Reading a binder interface on a phytanoyl-CoA dioxygenase, one mutant at a time

The target is phytanoyl-CoA dioxygenase from Cyanophyceae; the sequence shown may be one domain of it. Proteins of this family are typically iron-dependent oxygenases.

Target sequence: MLIANSSKISRQEVENFKRDGVICLKNVVDDYWVERMRKAVDRNLLNSNGVRGRKLKTGDVVHDYGLWLKDNDFRDLVFKSPLARVAAQIMESETINFLCDGFFVKKAKADSHVGWHNDLPYWPVKGWKCCKIWLALDPVNQENGRLEYIKGSHLWNKDLRENSNVSWFSEPSYSDILYWDMEPGDALVHHFQTIHHSIGNTTYKSRRAIVTNWTGDDVVYDPSPQTWPFQPIEEIGISEFNSLDTLRSGESIDCEIFPKIDLTPSPSPTSRGEQNPNFLKFPHRL

The binder is a minibinder of 84 residues, built from short helices.

Starting binder: MEEFIAGLDDDDREVFEEVLRHLSPEQQDRLLEFAEEQGLSAREVVFLIRRVKAEYSPEEYLEAIRNADILIERFEPVLLAFMQ

Here is the predicted structure of the unmutated complex.
Amino acid sequence: MLIANSSKISRQEVENFKRDGVICLKNVVDDYWVERMRKAVDRNLLNSNGVRGRKLKTGDVVHDYGLWLKDNDFRDLVFKSPLARVAAQIMESETINFLCDGFFVKKAKADSHVGWHNDLPYWPVKGWKCCKIWLALDPVNQENGRLEYIKGSHLWNKDLRENSNVSWFSEPSYSDILYWDMEPGDALVHHFQTIHHSIGNTTYKSRRAIVTNWTGDDVVYDPSPQTWPFQPIEEIGISEFNSLDTLRSGESIDCEIFPKIDLTPSPSPTSRGEQNPNFLKFPHRL
Amino acid sequence: MEEFIAGLDDDDREVFEEVLRHLSPEQQDRLLEFAEEQGLSAREVVFLIRRVKAEYSPEEYLEAIRNADILIERFEPVLLAFMQ
């Protein structure tokens, strides 16, 4: 399998990710993807195509997940954009499986903060090569809800996966904090165990982001009562993808709703390249 | 409420029913209203209950399941962190 990444992830970037548990990559996707995904997020703010056709609204933040199951733009981002290859390269993984997508919008003047947490306790997986890619669709800075990370915190409990039932952490008083100003098309890549949070949006503009979650070649299925309950997809009209019933704890995560992504290079999103033959076939709407 | 929790397996149902036993009918309606407003399934509400139970002391958990507004207040940080 070819693991080469045409976005040119350097050895230094891989080493920085391993050391810090997070990295900011510039221009992971171009303006074509940014505009396409801005329209897709805006459309889904009015009519969600996520799991069960809903948006979770928590205070002044709007978010939803599983958009790729019913929205072709989100699905194309998973299968046709550089994101899968970025995840595979940064984690030094021979294979990559997609776990879940979502969007996150902090409204103008949103005072809500997201507390310090890591991502691992929510997901039904076990293994080291797990990351989230946080894709900026708007400029990001200290005024509009940037993410901030505790440097190296993914290593604090590397060997204590079974004891990671608690996701909340006190605000660090003397740890190195990493953060970046970002332009649309820049992305943060962070390990599932890296402790992070976001600040409020004090500006007069909403700030949009897309998240995608990825698992590598050492990751197995490991559900518990404490992990997010992925619903049987027959409730949303995609009954031919009954993949959760086929998954067994300690075995491969690979299935129709956690697909392995073809890492062979594909055409630029602004070109008229051929479709990826490994594309999952989902109804466009229910 | 009976329709809302009808599809839960035995373990999930027991978690939900423990909370319901501590809530008045009015408080149960408040919890159901929250779930419907947020588009949450019964299994997703059980997930939130389990996260609150894991993140808070036993005394704080008991306080939360006796008052739907407190419980809902403690669900919201979990929902915000889940996708970010």

The site on the target combines strands and loops. One side is a strand surface with His63, Tyr65, Phe104, Lys132, Leu147, Ser198 and Arg207. Around it lie the loop from His113 to His117, the helix residue Tyr122, and two more loops, Asn165 to Trp168 and Pro225 to Pro229. It is rich in aromatic rings, with positive charge at Lys132 and Arg207.

The binder meets it mainly with helix 4 (Phe47 sits against Tyr122, Trp228 and Pro229), helix 6 and the chain end at Gln84. The structures are computer models, and whether a mutation helps, hurts or leaves binding alone is likewise a calculation, not a measurement. Each mutant below is compared with the current lead, which at first is the starting design.

1. What happens with Ser41Thr/Glu44Asp/Arg50Gln/Glu55Phe, one mutation in a loop and three along helix 4?
Result: computed binding goes down, and the starting design remains the current lead. Before, Glu55 hydrogen-bonds to target Ser167 and lies against Val166 and Trp168; Phe55 only grazes Asn165. Arg50's contacts with Pro225 and Gln226 thin out with Gln. Asp44 keeps the salt bridge to target Arg54 but loses the hydrogen bond to Tyr65, and residue 41 matters little in either form. Phe cannot replace Glu55's hydrogen bonds, which probably contributes, though four mutations share the result.

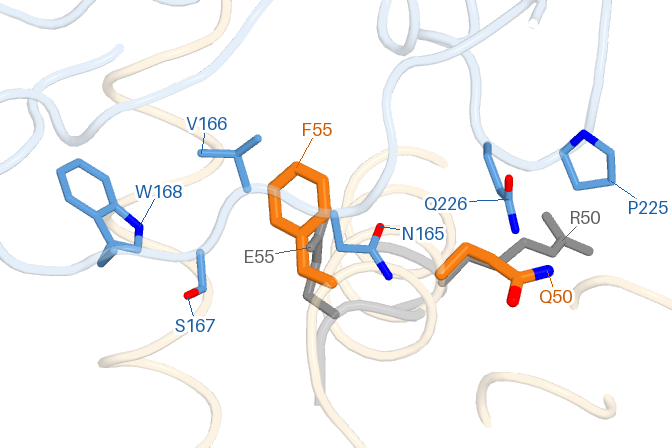
Glu55Phe and Arg50Gln, with the old side chains in gray, the new ones in orange and target residues, including Asn165, Ser167, Trp168 and Pro225, in blue. Throughout, dashed lines are the polar contacts of just the one model drawn; the description keeps to bonds found in a majority of the models.

2. And Glu44Asp/Arg51Glu/Phe82Met/Gln84Arg, spread over helix 4, helix 6 and the chain end?
Result: computed binding goes down by a large margin, so the current lead stands. In the lead, Arg51 hydrogen-bonds to Ser167 and the backbone of Asn165, Phe82 nestles among Tyr65, Tyr122, Trp123 and Trp228, and Gln84 rests on Phe104 and Val114. The mutant's modelled placement is too uncertain to read any new contacts. One possible factor is that Arg84 brings positive charge near target Lys132, but the four mutations cannot be separated.

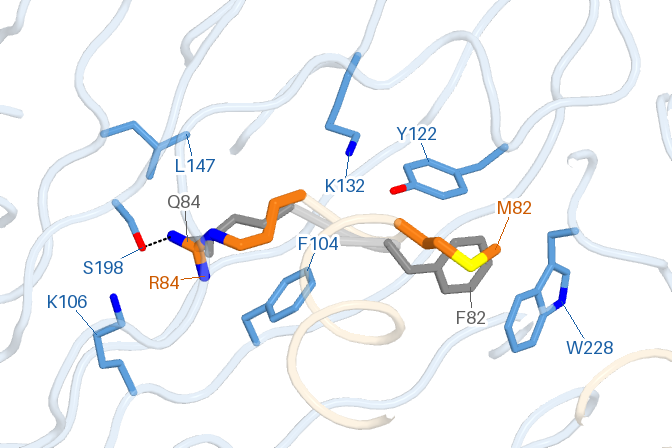
Gln84Arg and Phe82Met, drawn with target residues Phe104, Tyr122, Lys132 and Trp228.

3. Does a larger nonpolar side chain matter in helix 4, with Ala54Leu alone?
Result: computed binding goes up, and Leu54 is carried into the new current lead. Ala54 makes only light contact with Asn165, Val166 and Gln226, while Leu54 rests firmly against Asn165. The extra nonpolar bulk likely fills space that Ala leaves open. Nearby, Arg51 gains a hydrogen bond to the backbone of Gln226, although a few contacts elsewhere are lost.

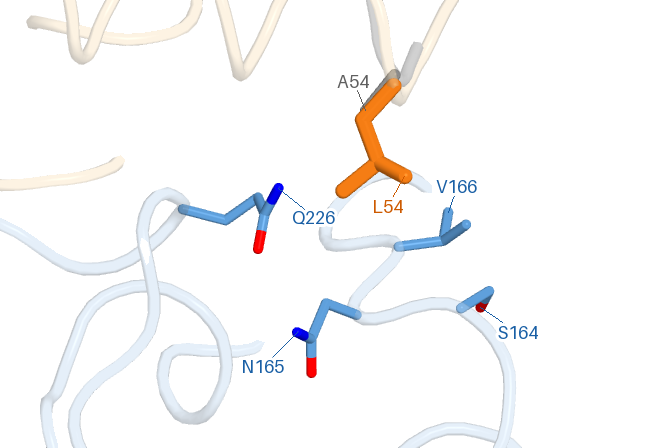
Ala54Leu beside target residues Asn165, Val166 and Gln226.

4. What does Pro77Gln do at the start of the helix 6 contact surface?
Result: computed binding stays about level, and the current lead keeps Pro77. Pro77 touches Trp168. Gln77 does too, and its side chain adds hydrogen bonds to the backbone of His113 and Gly115. Meanwhile, Arg51 loses its hydrogen bonds to the backbone of Asn165 and Gln226, and Leu54 loses its hold on Asn165. These losses may offset the gain.

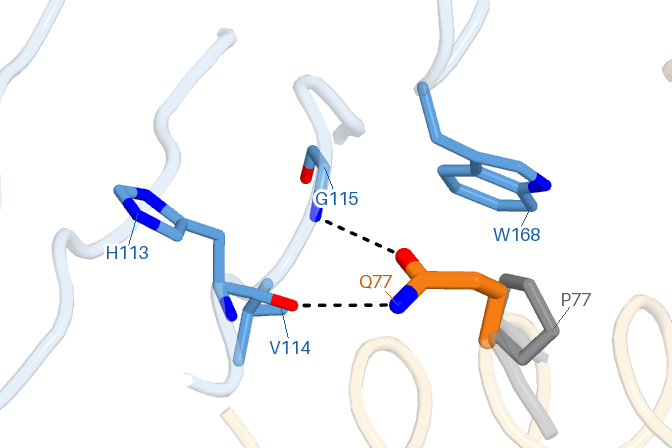
Pro77Gln near target residues His113, Gly115 and Trp168.

5. Does adding a negative charge at the chain end, Gln84Glu, shift the balance?
Result: there is essentially no change in computed binding, and Gln84 stays in the current lead. Both side chains lie against Phe104 and Leu147. Glu84 gains a hydrogen bond to Ser198, while the binder's backbone here keeps its hydrogen bond to Lys132 but loses the one to His196. One gain against one loss is consistent with a flat result.

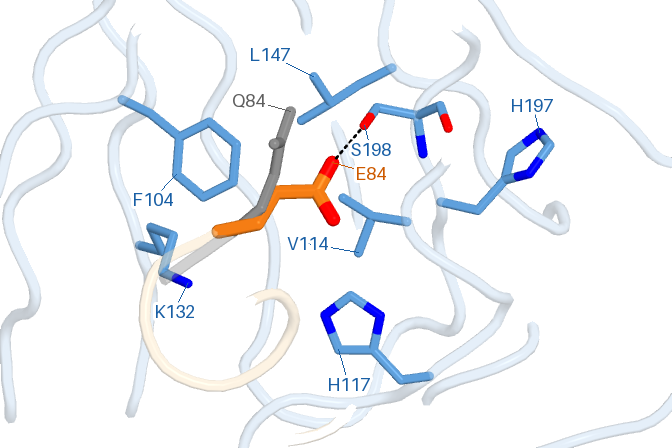
Gln84Glu with target residues Phe104, Lys132, Leu147 and Ser198.

6. How does Glu44Trp/Pro77Phe/Met83Lys fare, with two aromatics and a positive charge?
Result: computed binding goes down sharply, and none of the three is kept. Glu44 hydrogen-bonds to Tyr65 and touches Trp228; Trp44 touches both residues without that hydrogen bond. Phe77 stays on Trp168, as Pro77 did. Lys83 keeps Met83's contacts with Tyr65 and Phe104 and adds His63. The contacts do not explain so large a drop, nor show which mutation causes it.

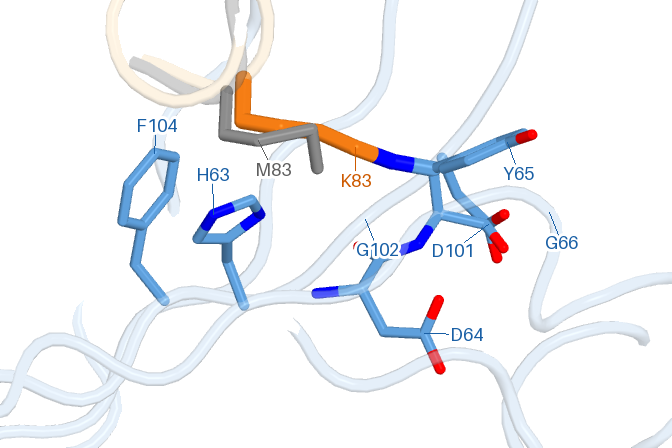
Met83Lys among target residues His63, Tyr65 and Phe104.

7. Leu54 is now in helix 4. What about an aromatic there, Leu54Tyr?
Result: computed binding goes down, and Leu54 stays. Tyr54 gives up the contact with Asn165 for a hydrogen bond to the backbone of Glu162. Around it, Arg51 loses its hydrogen bonds to the backbone of Asn165 and Gln226, and Glu55 loses one to the backbone of Ser167. The bulkier, more polar ring probably fits less well than Leu.

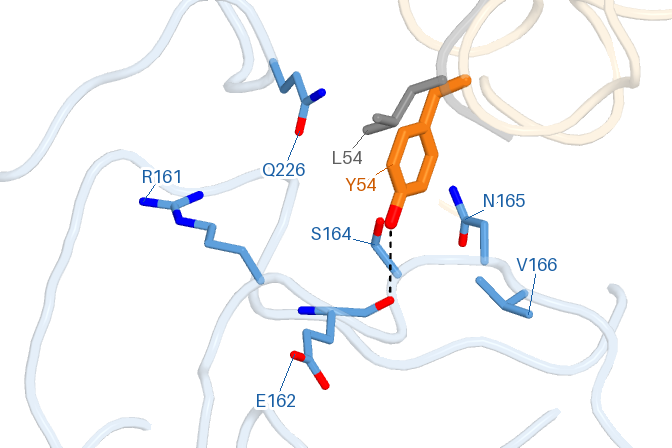
Leu54Tyr with target residues Glu162, Asn165 and Gln226.

8. What of Glu44Gln/Ala81Lys/Phe82Met/Gln84Glu, one mutation in helix 4 and three toward the chain end?
Result: computed binding goes up, and all four mutations enter the current lead. Gln44 keeps Trp228, adds Pro229 and Gln231, and hydrogen-bonds to the backbone of Pro229, though the hydrogen bond to Tyr65 goes. Lys81 reaches Gly115 and Tyr122 while staying on His117, and Met82 holds Tyr122, Trp123 and Trp228 as Phe82 did. Glu84 now hydrogen-bonds to Trp134 and Ser198 and forms a salt bridge with Arg207. Opposite charges may help there, but Gln84Glu alone was neutral, so the credit belongs to the group.

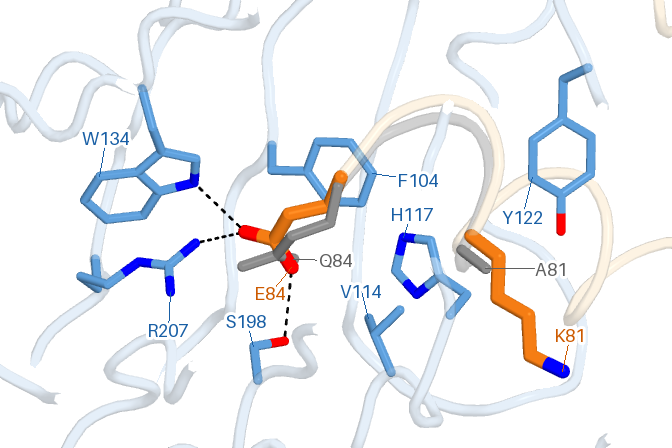
Gln84Glu and Ala81Lys with target residues His117, Tyr122, Trp134, Ser198 and Arg207.

9. Does Glu36Met/Glu55Gln/Leu80Tyr, in helices 3, 4 and 6, alter the picture?
Result: computed binding holds steady, and the current lead is unchanged. Residue 36 has no lasting target contact in either form. Gln55 trades Glu55's contact with Val166 for a faint touch on Tyr122. Tyr80 keeps Leu80's neighbors His63, Phe104 and Val114 and adds Val61. A small loss and a small gain may cancel.

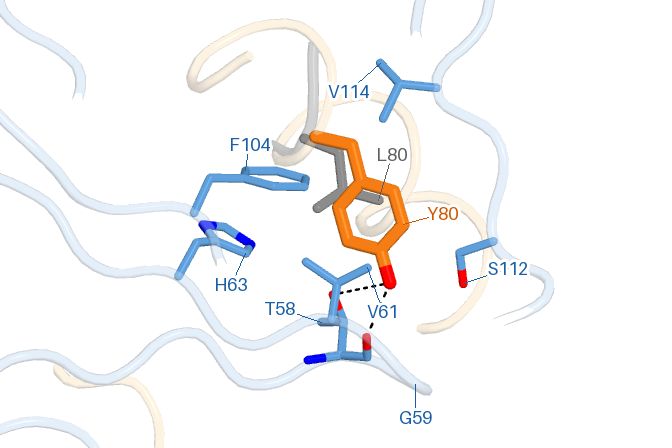
Leu80Tyr with target residues Val61, His63, Phe104 and Val114.

10. What do three tryptophans do, as Arg50Trp/Asp69Trp/Glu84Trp?
Result: computed binding goes down by a wide margin, and all three are dropped. Trp50 keeps Pro225 and adds Gln226, while residue 69 lacks a steady contact before and after. Trp84 spreads over Phe104, Lys106, Val114 and His117, but loses the salt bridge to Arg207 and the hydrogen bonds to Trp134 and Ser198. A neutral ring cannot replace that charge pairing, a likely part of the drop, although the mutations came together.

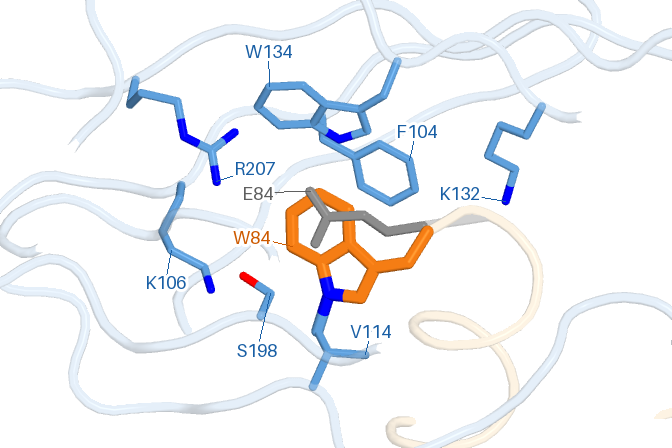
Glu84Trp with target residues Phe104, Lys106, Trp134, Ser198 and Arg207.

11. How about Phe34Trp/Arg51Gln/Pro77Gln, in helices 3, 4 and 6?
Result: computed binding goes up, and all three join the current lead. Gln51 stays against Tyr122, as Arg51 did, and hydrogen-bonds to the backbone of Gln226. Gln77 hydrogen-bonds to the backbone of His113 and Gly115, where Pro77 had no steady contact. Residue 34 has little to do with the target in either form. The new polar contacts plausibly help, but Pro77Gln was neutral alone in an earlier lead, so the share of each is unknown.

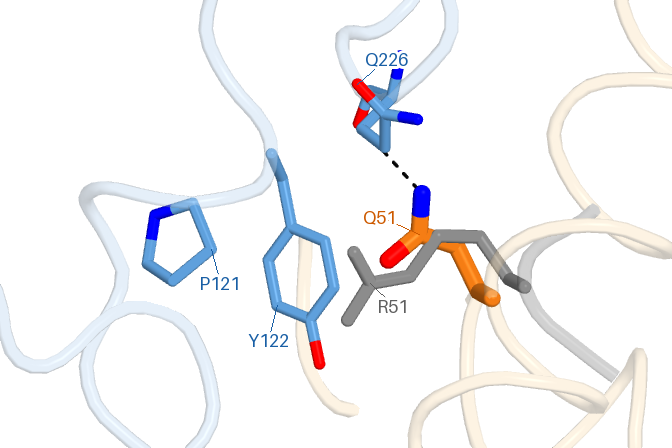
Arg51Gln with target residues Tyr122 and Gln226.

12. Now Gly39Lys/Arg50Phe/Gln77Leu: a loop, helix 4 and helix 6?
Result: computed binding goes down, and the current lead keeps its residues. Lys39 moves from a light touch on Arg52 to contact with Glu235, and Phe50 still meets Pro225. Leu77 loses both hydrogen bonds to the backbone of His113 and Gly115. A nonpolar side chain cannot make them, which may explain part of the fall.

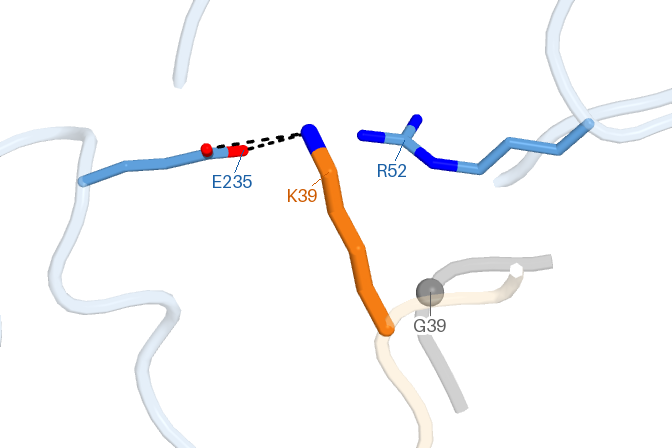
Gly39Lys with target residues Arg52 and Glu235.

13. What if the charge in helix 4 is reversed, with Glu55Arg alone?
Result: computed binding is about the same, and Glu55 stays. Glu55 hydrogen-bonds to Tyr122 and also touches Asn165. Arg55 instead hydrogen-bonds to the backbone of Asn165 and lies against Ser167 and Trp168. Contacts of Phe47 with Tyr122 and Leu54 with Gln226 disappear, while others form on Trp168. A long polar side chain of either charge seems able to find partners here.

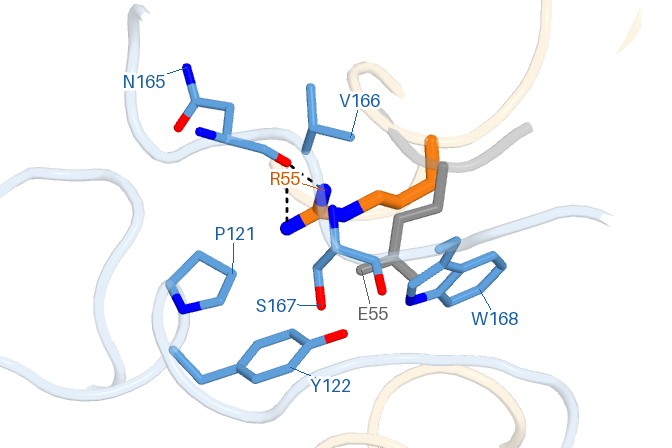
Glu55Arg with target residues Tyr122, Asn165, Ser167 and Trp168.

14. Finally, Glu55Phe/Val78Gly/Glu84Arg, in helix 4, helix 6 and the chain end?
Result: computed binding goes down by a large amount, and the current lead is kept. It loses Glu55's hydrogen bond to Tyr122 and, at residue 84, the salt bridge with Arg207; Val78 had only brushed Tyr122. The modelled placement is again too unsure to read new contacts. Arg84 would set positive charge near target Arg207, a likely problem, but the three effects cannot be separated.

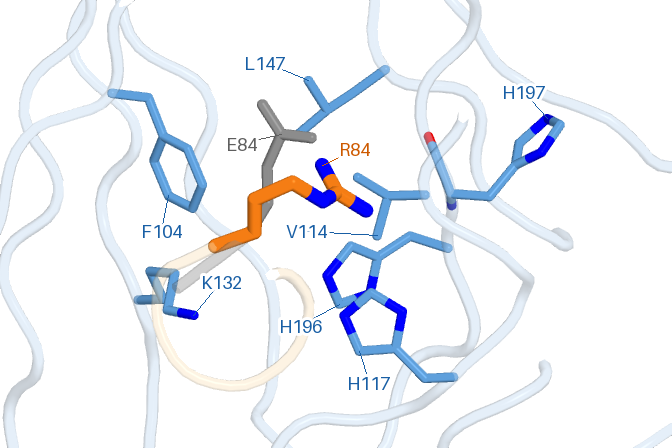
Glu84Arg with target residues Phe104, Lys132, Leu147 and His196.

The overall best is the lead from mutant 11. It carries Phe34Trp, Glu44Gln, Arg51Gln, Ala54Leu, Pro77Gln, Ala81Lys, Phe82Met and Gln84Glu, and its computed binding is far better than that of the starting design.

Final binder: MEEFIAGLDDDDREVFEEVLRHLSPEQQDRLLEWAEEQGLSARQVVFLIRQVKLEYSPEEYLEAIRNADILIERFEQVLLKMME

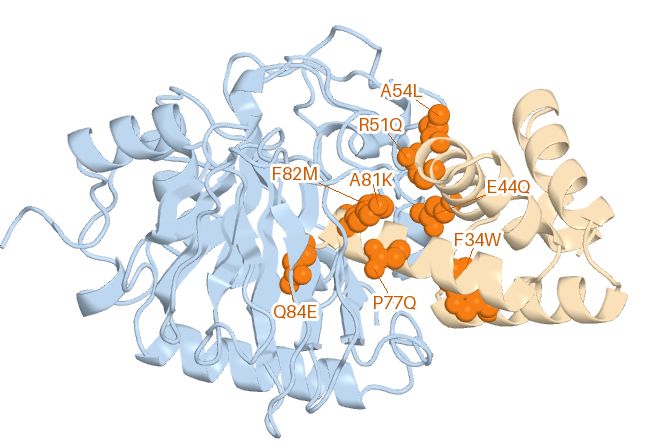
The whole final complex, with the target in pale blue, the binder in pale orange and the side chains that differ from the start as orange spheres.

What this target wants from a binder

The predictions favor a nonpolar helix 4 face against the target's aromatic loops. Phe47, never mutated, sits on Tyr122, Trp228 and Pro229. Position 54 has the clearest evidence, since both of its mutations were tested alone: Leu beats Ala and Tyr.

Polar side chains suit the edges. Gln at 44, 51 and 77 hydrogen-bonds to target backbone in the final model, but the first two were tested only in groups, and Gln77 alone was neutral. Position 55 tolerates Arg, and Gln came in a neutral group, while Phe appears only in mutants that lose.

At the chain end, the predictions favor Glu84, which faces Arg207, although its benefit shows only in company. Arg or Trp there always came with a large drop, always alongside other mutations. In helix 6, Leu80 and Met83 cover the strand surface; Tyr at 80 came in a neutral group and Lys at 83 in a losing one.

So the predictions advise against positive charge near Lys132 and Arg207, and against trading hydrogen-bonding side chains for aromatic bulk. Arg50 is best left alone for now, as every group that changed it lost.